Student: The target is isopentenyl-diphosphate delta-isomerase from Pelagicoccus: MVSLTDFEQDVEHVVLLDDDYEQIGTLSKDIAHTGETPLHLAFSLFLFDSRGRLLVQQRARSKMTWAGVWSNSCCGHPMLGEEIEDAVYRRTRYELGVELDAVECVLPHFRYRAFWNGIWENELCPVWVGFLEETPAHFEKSEVEAVDWVDWQAFAAASENPEGSEFAHFSPWSMMETRELLRSRRFRLLFEEFQSRSEQSTNSGQKGVGNVI

The starting minibinder is: MVNYNFSEEDRRYLLLANLIVDRVSRKYGEYAPGVIELDRDFDRASNAEEVRAVIEKHRELIA

A model of the two together, with the target as the first chain:
């Protein structure tokens, strides 16, 4: 039997949704993204450090859609039968080479459409948030061209008028998602907790260094 | 930055909001349009007064 798994691993599939957000099938990513892209399931991930910075990525120039565009930390498509949280870990591991301790779904119902070069995105795209202190050292070059850290306050301020900002080259969904995150109590509490970790880590590190002797 | 602007009443109402969303989601499905709006409205509420306003806005769905 010829392994269809190897062939299918070369072509990502998306999970199609009906108007009631029920999963109704799959379609290859290459076929799904057209001038009439059907609604499908995705996720977005925003990773923050303890210094008020958002991890951003530049999409690889070889990507079929939104090639070379800067965006939030990671986006992806769950597989059929895969929990969205598991897809977040799987794609983060694959694209950025990192293992996250935890992620939280902050905007479980975020939905968007965006247009680029004759192609629509049309996604139910829950937004997840996580903590990452270390810069990814080894990222998948077929998916990610570059990574960087941006100041969250600056990124957040830009989201109100992206086209007039230093972040005008970012994906539209990252800006839409940022505007919604700024209104989210769930997000605010998580972000504040992440910033408190620098005090805990600094105190613990100073305490540990000073007291180990 | 300290996040201690929550009174005991505020905390009680924010917890109530979570319980309401959970129950309504189980009854109608988490992606039903009314449930989506309810969850969004509660996530934007920061105190008891705002939670009560969301409950009033959605009283037919919550009932």
């Amino acid at each position: 039997m010829v392994s269809l798994t190897d062939f299918e691993q070369d072509v990502e599939h998306v999970v199609l949704l009906d108007d009631d957000y029920e999963q109704i099938g799959t379609l290859s990513k290459d076929i799904a993204h057209t001038g009439e892209t059907p609604l499908h399931l995705a996720f977005s991930l925003f990773l923050f450090d303890s210094r008020g910075r958002l991890l951003v990525q530049q999409r690889a120039r070889s990507k079929m859609t939104w090639a070379g565009v800067w965006s939030n930390s990671c986006c992806g498509h769950p597989m059929l039968g895969e929990e969205i949280e598991d897809a977040v870990y799987r794609r983060t591991r694959y694209e950025l080479g990192v293992e996250l301790d935890a992620v939280e779904c902050v905007l479980p119902h975020f939905r968007y459409r965006a247009f680029w070069n004759g192609i629509w995105e049309n996604e139910l795209c829950p937004v997840w948030v996580g903590f990452l202190e270390e810069t990814p050292a080894h990222f998948e070059k077929s998916e990610v061209e570059a990574v960087d850290w941006v100041d969250w306050q600056a990124f957040a301020a830009a989201s109100e008028n992206p086209e007039g900002s230093e972040f005008a080259h970012f994906s539209p969904w990252s800006m839409m998602e940022t505007r919604e995150l700024l209104r989210s109590r769930r997000f605010r509490l998580l972000f504040e907790e992440f910033q408190s970790r620098s005090e805990q880590s600094t105190n613990s590190g100073q305490k540990g260094v000073g007291n180990v002797i | 930055m300290v996040n201690y602007n929550f009174s005991e009443e505020d905390r009680r109402y924010l917890l109530l909001a979570n319980l309401i969303v959970d129950r309504v989601s189980r009854k109608y499905g988490e992606y039903a349009p009314g449930v989506i709006e309810l969850d969004r409205d509660f996530d934007r509420a920061s105190n008891a007064e705002e939670v009560r306003a969301v409950i009033e806005k959605h009283r037919e769905l919550i009932a």

Tutor: The structures here are computed, not measured, so every effect on binding is a prediction.

Student: The binder's Asp43 hydrogen-bonds to the target's Ser184 and the backbone of Arg185 and Arg186, and forms a salt bridge with Arg186. If I drop D43V, would I miss a better binder?

Tutor: No, drop it; predicted binding declines sharply. No reliable pose emerges, probably because valine offers neither the charge nor the side-chain hydrogen bonds.

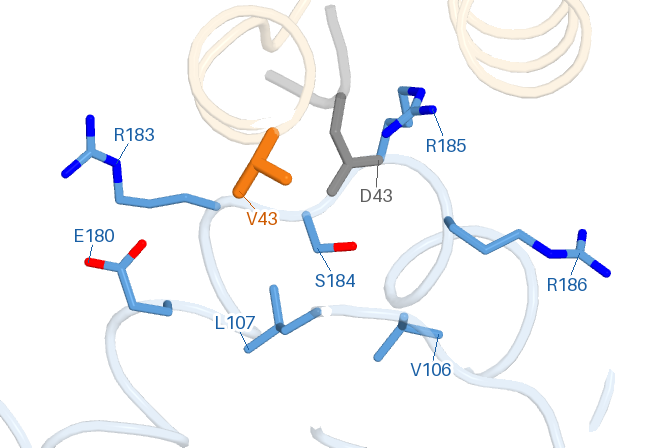
D43V near the target's Ser184, Arg185 and Arg186, with the old side chain gray, the new one orange and target residues blue. Dashes in these pictures mark polar contacts in a single prediction; the description keeps to bonds found in a majority of the models.

Student: The binder's loop residue Tyr31 rests against the target's Tyr21, His109 and Leu124. Does Y31S weaken or strengthen the grip?

Tutor: It weakens the predicted grip. Serine only grazes the target's Asp20 and His109, and the binder's Asp39 loses its packing against His109. That patch seems to need a larger side chain.

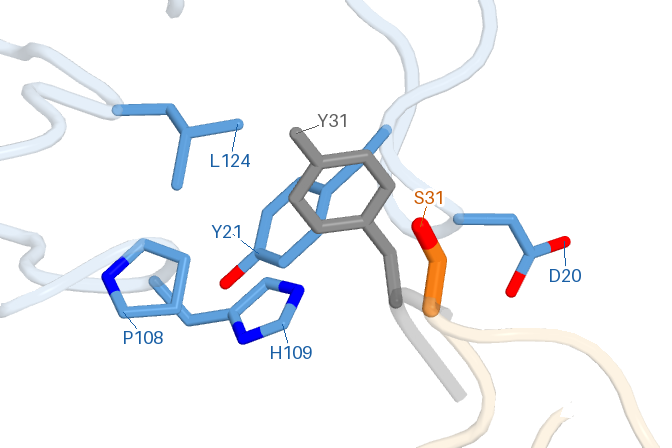
Y31S with the target's Tyr21, His109 and Leu124.

Student: Back at the binder's salt-bridging Asp43, tag D43H as better, worse or tie.

Tutor: Far worse in the prediction, with no dependable placement. Histidine can hydrogen-bond, but its bulky, mostly neutral ring is probably a poor partner for the target's arginines.

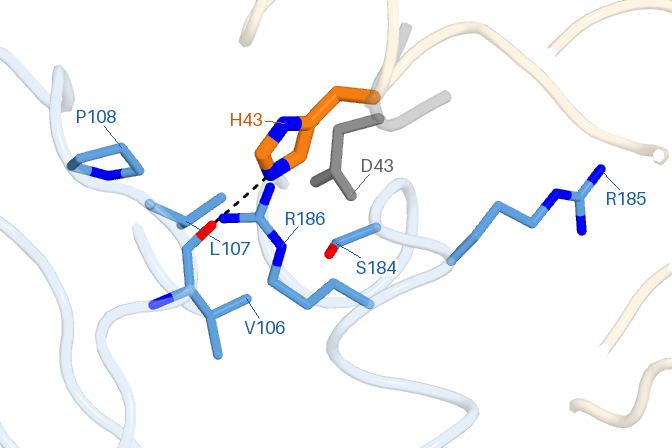
D43H with the target's Ser184, Arg185 and Arg186.

Student: The binder's Leu14 lies against the target's Arg185, while Asp39 touches His109 and, like Asp43, pairs with the target's Arg186. Does L14N+D39N+D43E leave affinity intact?

Tutor: No, predicted affinity drops steeply, and the pose is uncertain. The variant removes a hydrophobic side chain, neutralizes one acid and lengthens another; any of these could be responsible.

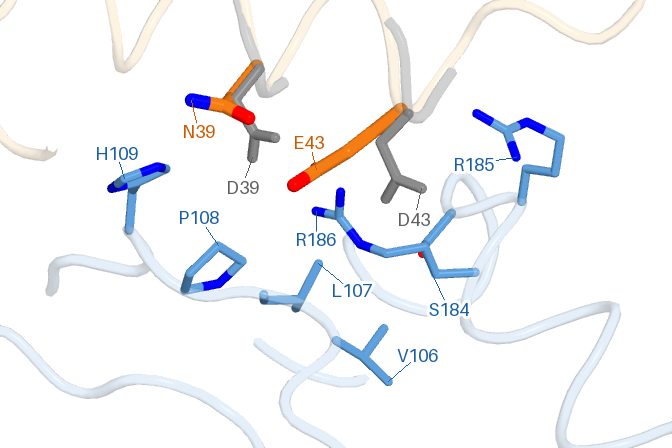
D39N and D43E laid onto the earlier pose, near the target's His109, Arg185 and Arg186.

Student: Judge D43Q, another replacement for the aspartate facing the target's Ser184 and Arg186: does binding drop?

Tutor: Yes, predicted binding drops a long way, again without a trustworthy pose. Glutamine is polar but longer and uncharged, so polarity alone appears insufficient.

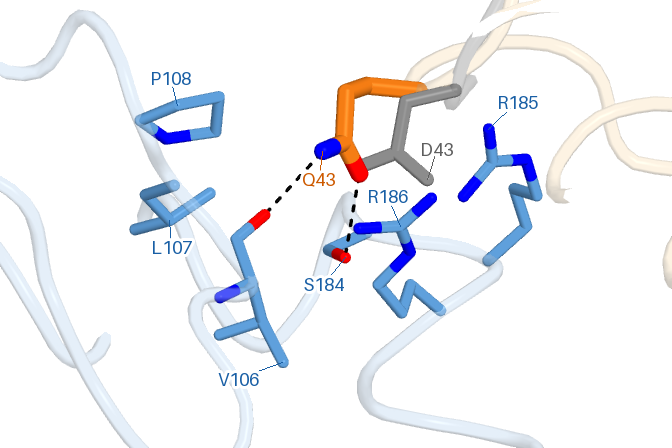
D43Q with the target's Ser184, Arg185 and Arg186.

Student: The binder's Leu14 touches the target's Arg185, Asp39 its His109 and Arg186, and Arg44 its Glu180 and Arg183. Is binding impaired by L14R+D39E+R44K?

Tutor: Yes, severely in the model, which finds no convincing pose. An arginine at 14 might repel the target's Arg185, but that change isn't isolated.

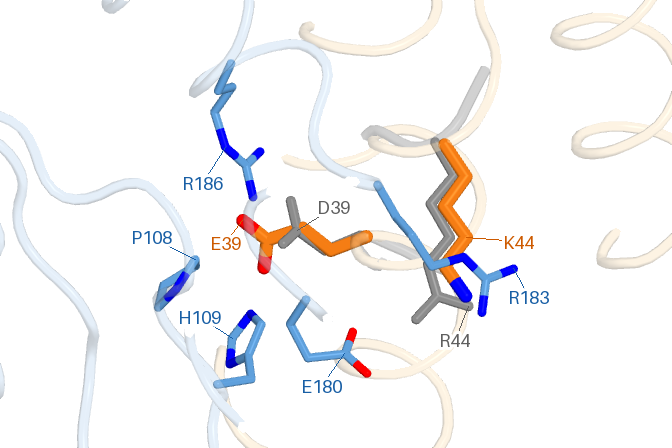
D39E and R44K laid onto the earlier pose, near the target's His109, Glu180, Arg183 and Arg186.

Student: Val2, in the binder's opening loop, has no steady target contact. Would skipping V2I mean missing a better binder?

Tutor: Yes, keep it; it is predicted to bind better and becomes the current lead. Ile2 makes no steady contact either, but the binder's Tyr4 now meets the target's Leu189, and its Ser46 hydrogen-bonds to the target's Arg188. Any effect looks indirect.

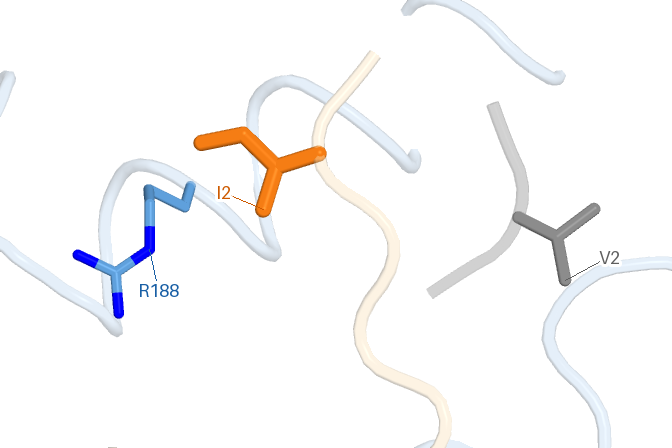
V2I near the target's Arg188, with the old binder laid onto the new pose.

Student: The binder's Arg44 forms a salt bridge with the target's Glu180 and lies against its positively charged Arg183. Does R44Y loosen or tighten the grip?

Tutor: It tightens the modeled grip, so R44Y joins the current lead. Tyrosine still lies against Arg183, and relief from charge repulsion may outweigh the lost salt bridge. The pose shifts: the binder's Ile2 reaches the target's Leu182, and Phe6 its Arg188 and Glu192. In exchange, the binder's Tyr4 leaves Leu189, while Phe42 and Asp43 give up hydrogen bonds to the target's Arg185 and Ser184, respectively.

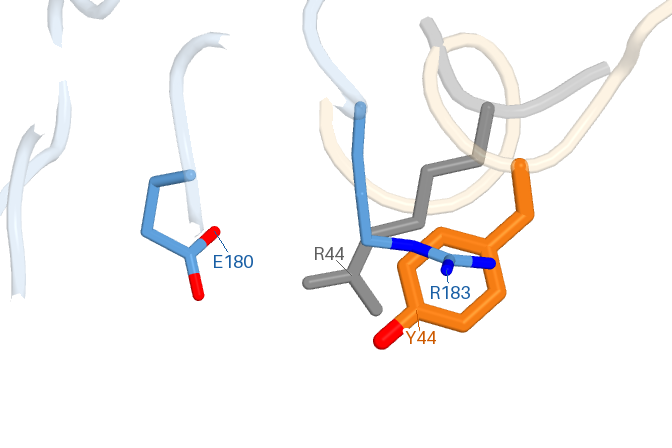
R44Y with the target's Glu180 and Arg183.

Student: Phe42, on the binder's second helix, packs against the target's Arg185. Is F42D better, worse or a tie?

Tutor: Much worse, as predicted, with no reliable pose. An acid might seem to suit arginine, but the ring's broad nonpolar surface probably matters more.

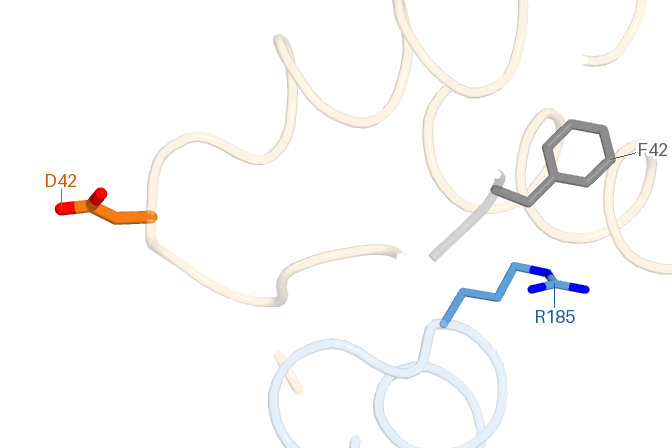
F42D laid onto the earlier pose, beside the target's Arg185.

Student: The binder's Asp10 has no steady contact, Glu30 makes a backbone hydrogen bond to the target's His109, and Ser46 now only brushes the target's Arg188. Is affinity unchanged by D10Y+E30S+S46D?

Tutor: No, predicted affinity actually increases, and all three enter the current lead. Tyr10 hydrogen-bonds to the target's Arg188, Ser30 keeps the backbone bond, and Asp46 has no steady partner. Tyrosine's reach is a plausible explanation, though the changes aren't separated.

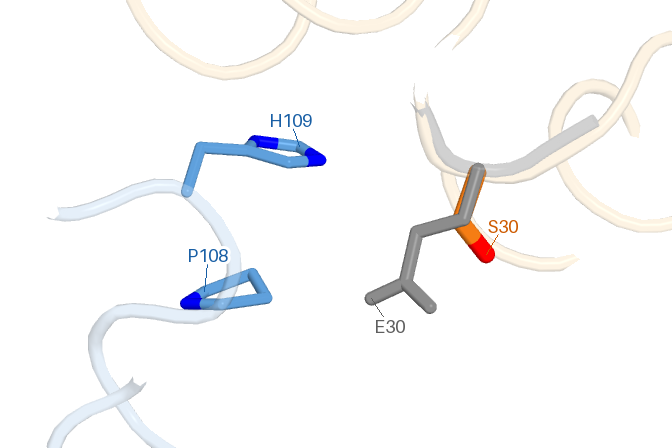
E30S with the target's Pro108 and His109.

Student: The binder's Tyr4 now lies against the target's Arg188, Phe191 and Glu192, and Ile36 against its Tyr21 and His109. The binder's Asp39 bonds to the target's His109, Arg185 and Arg186. Judge Y4E+I36Y+D39E: does binding fall?

Tutor: Yes, predicted binding falls. Glu4 loses steady contact, Tyr36 keeps only His109, and Glu39 keeps only its salt bridges. The binder's Asn18 and Asp22 pick up the target's Arg186, and Tyr31 its Pro108, but these apparently don't make up for the lost packing and hydrogen bonds.

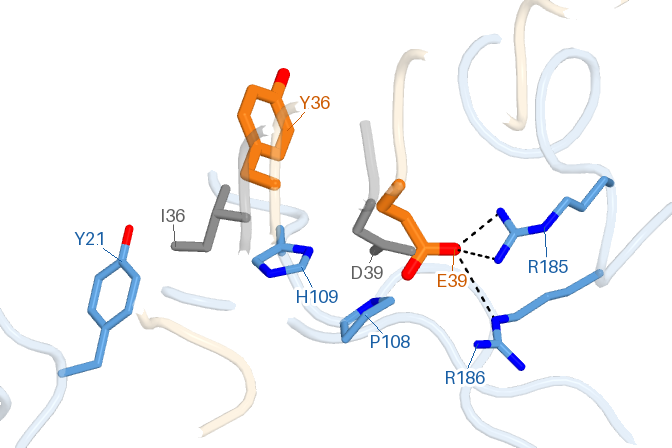
I36Y and D39E with the target's Tyr21, His109, Arg185 and Arg186.

Student: The binder's Ile2 touches the target's Gln153 and Leu182, Tyr10 bonds to its Arg188, and Tyr31 covers its Tyr21, His109 and Leu124. Does I2V+Y10N+Y31F impair binding?

Tutor: Yes, predicted binding is impaired. Val2 makes a backbone hydrogen bond to Gln153 and Phe31 keeps the same partners, but Asn10 loses Arg188, and the binder's Ile36 slips off Tyr21. The shorter residue at 10 is a suspect, though unproven.

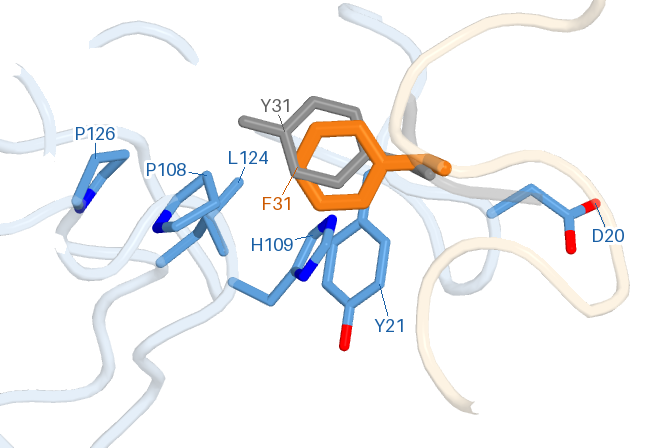
Y31F with the target's Tyr21, His109 and Leu124.

Student: The binder's Tyr44 both hydrogen-bonds to and lies against the target's Arg183. Would leaving out Y44F cost me a better binder?

Tutor: No, it is expected to bind about the same, so the current lead stays. Phenylalanine keeps the packing, though the binder's Ile36 loses the target's Tyr21. The hydroxyl appears dispensable.

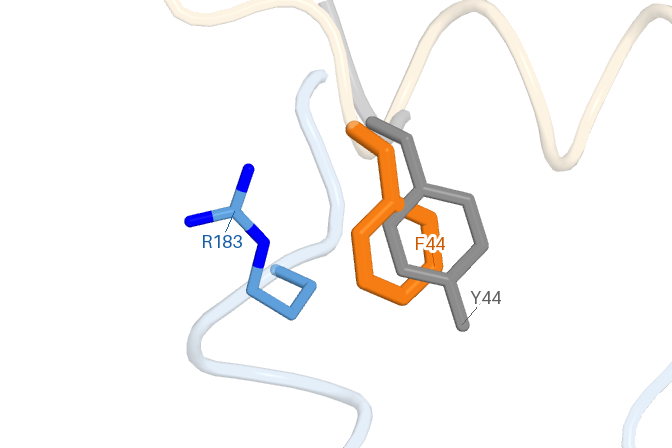
Y44F beside the target's Arg183.

Student: Returning to the binder's Phe42, against the target's Arg185, does F42Y weaken or strengthen the grip?

Tutor: It greatly weakens the predicted grip. Tyr42 hardly reaches Arg185, and the pose shifts. The binder's Asp43 regains its original hydrogen bonds, but Tyr4, Phe6 and Tyr10 all lose the target's Arg188. The position may not tolerate an added polar group.

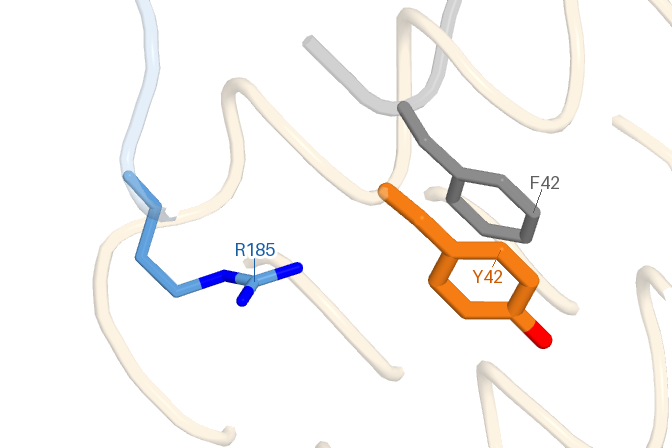
F42Y beside the target's Arg185.

Student: Y44W also replaces the tyrosine bonded to the target's Arg183. Better, worse or tie?

Tutor: A predicted tie, so Tyr44 stays. Tryptophan rests on Arg183 without the hydrogen bond, suggesting that an aromatic face is what counts.

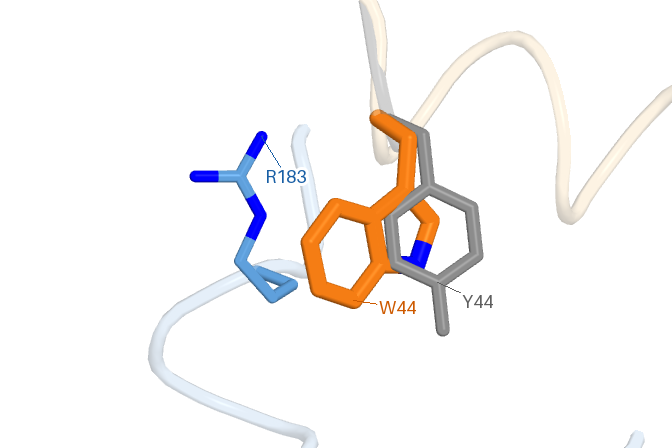
Y44W beside the target's Arg183.

Student: The binder's Tyr4 touches the target's Arg188, Phe191 and Glu192, and Leu14 its Arg185 and Leu189. The binder's Asp43 sits against the target's Arg183 and Ser184 and pairs with Arg185. Does affinity survive Y4M+L14F+D43E?

Tutor: No, computed affinity plunges, and no credible pose remains. Both variants carrying D43E fare badly, hinting that length matters as well as charge, but both also alter Leu14.

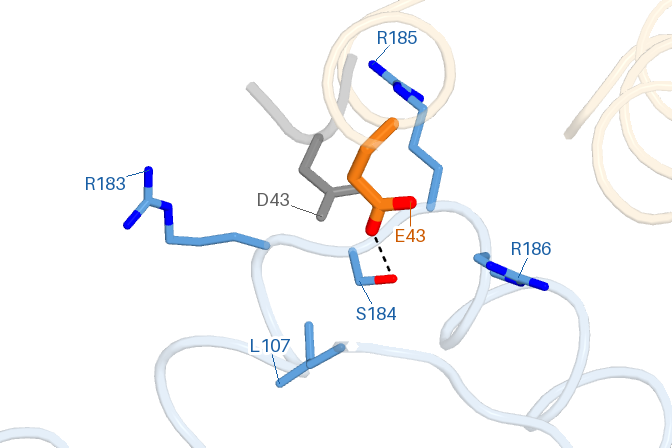
D43E with the target's Arg183, Ser184 and Arg185.

Student: The binder's Ile2 rests on the target's Gln153 and Leu182. Judge I2V alone: does binding drop?

Tutor: No, predicted binding holds about steady, and Ile2 stays. Valine only skims Leu182, so isoleucine's earlier advantage seems to depend on context. This also suggests that Y10N or Y31F drove the decline when they accompanied I2V.

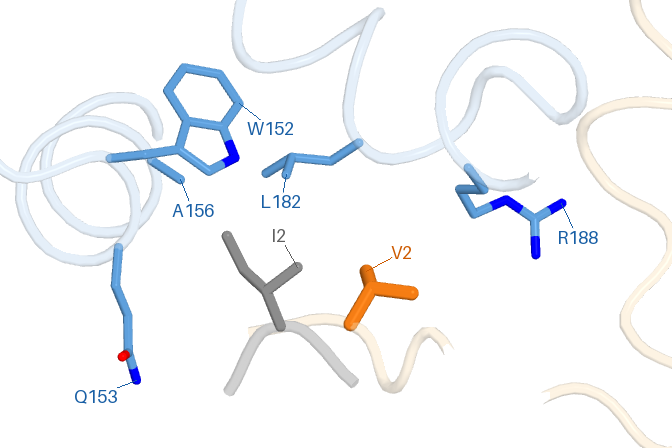
I2V with the target's Gln153 and Leu182.

Student: Which design comes out best overall?

Tutor: The one carrying V2I+D10Y+E30S+R44Y+S46D, with a confidently modeled interface and far better predicted binding than the start: MINYNFSEEYRRYLLLANLIVDRVSRKYGSYAPGVIELDRDFDYADNAEEVRAVIEKHRELIA

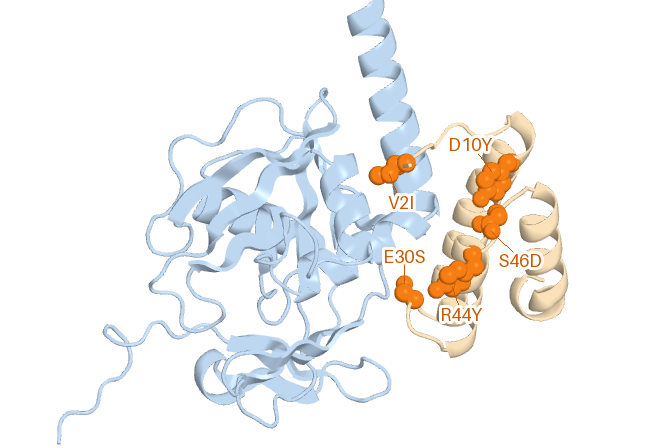
The final complex, with the target pale blue, the binder pale orange and side chains that differ from the start as orange spheres.

Student: What does this target want from a binder?

Tutor: Against the target's arginine-rich stretch from Arg183 to Arg188, the predictions favor short acids and nonpolar or aromatic surfaces. On the binder, that means aspartate at 43, phenylalanine at 42 and an aromatic ring at 44, where tyrosine, phenylalanine and tryptophan all serve. They also favor a large ring at 31, over the target's Tyr21, His109 and Leu124.

With less certainty, since they are only changed in combinations, the binder's Asp39, Leu14 and Ile36 look worth keeping, as do Tyr4 and Tyr10 beside the target's Arg188. Position 2 ultimately accepts isoleucine or valine. The predictions argue against replacing Asp43, making 42 more polar, shrinking 31 to serine or leaving arginine at 44 against the target's Arg183.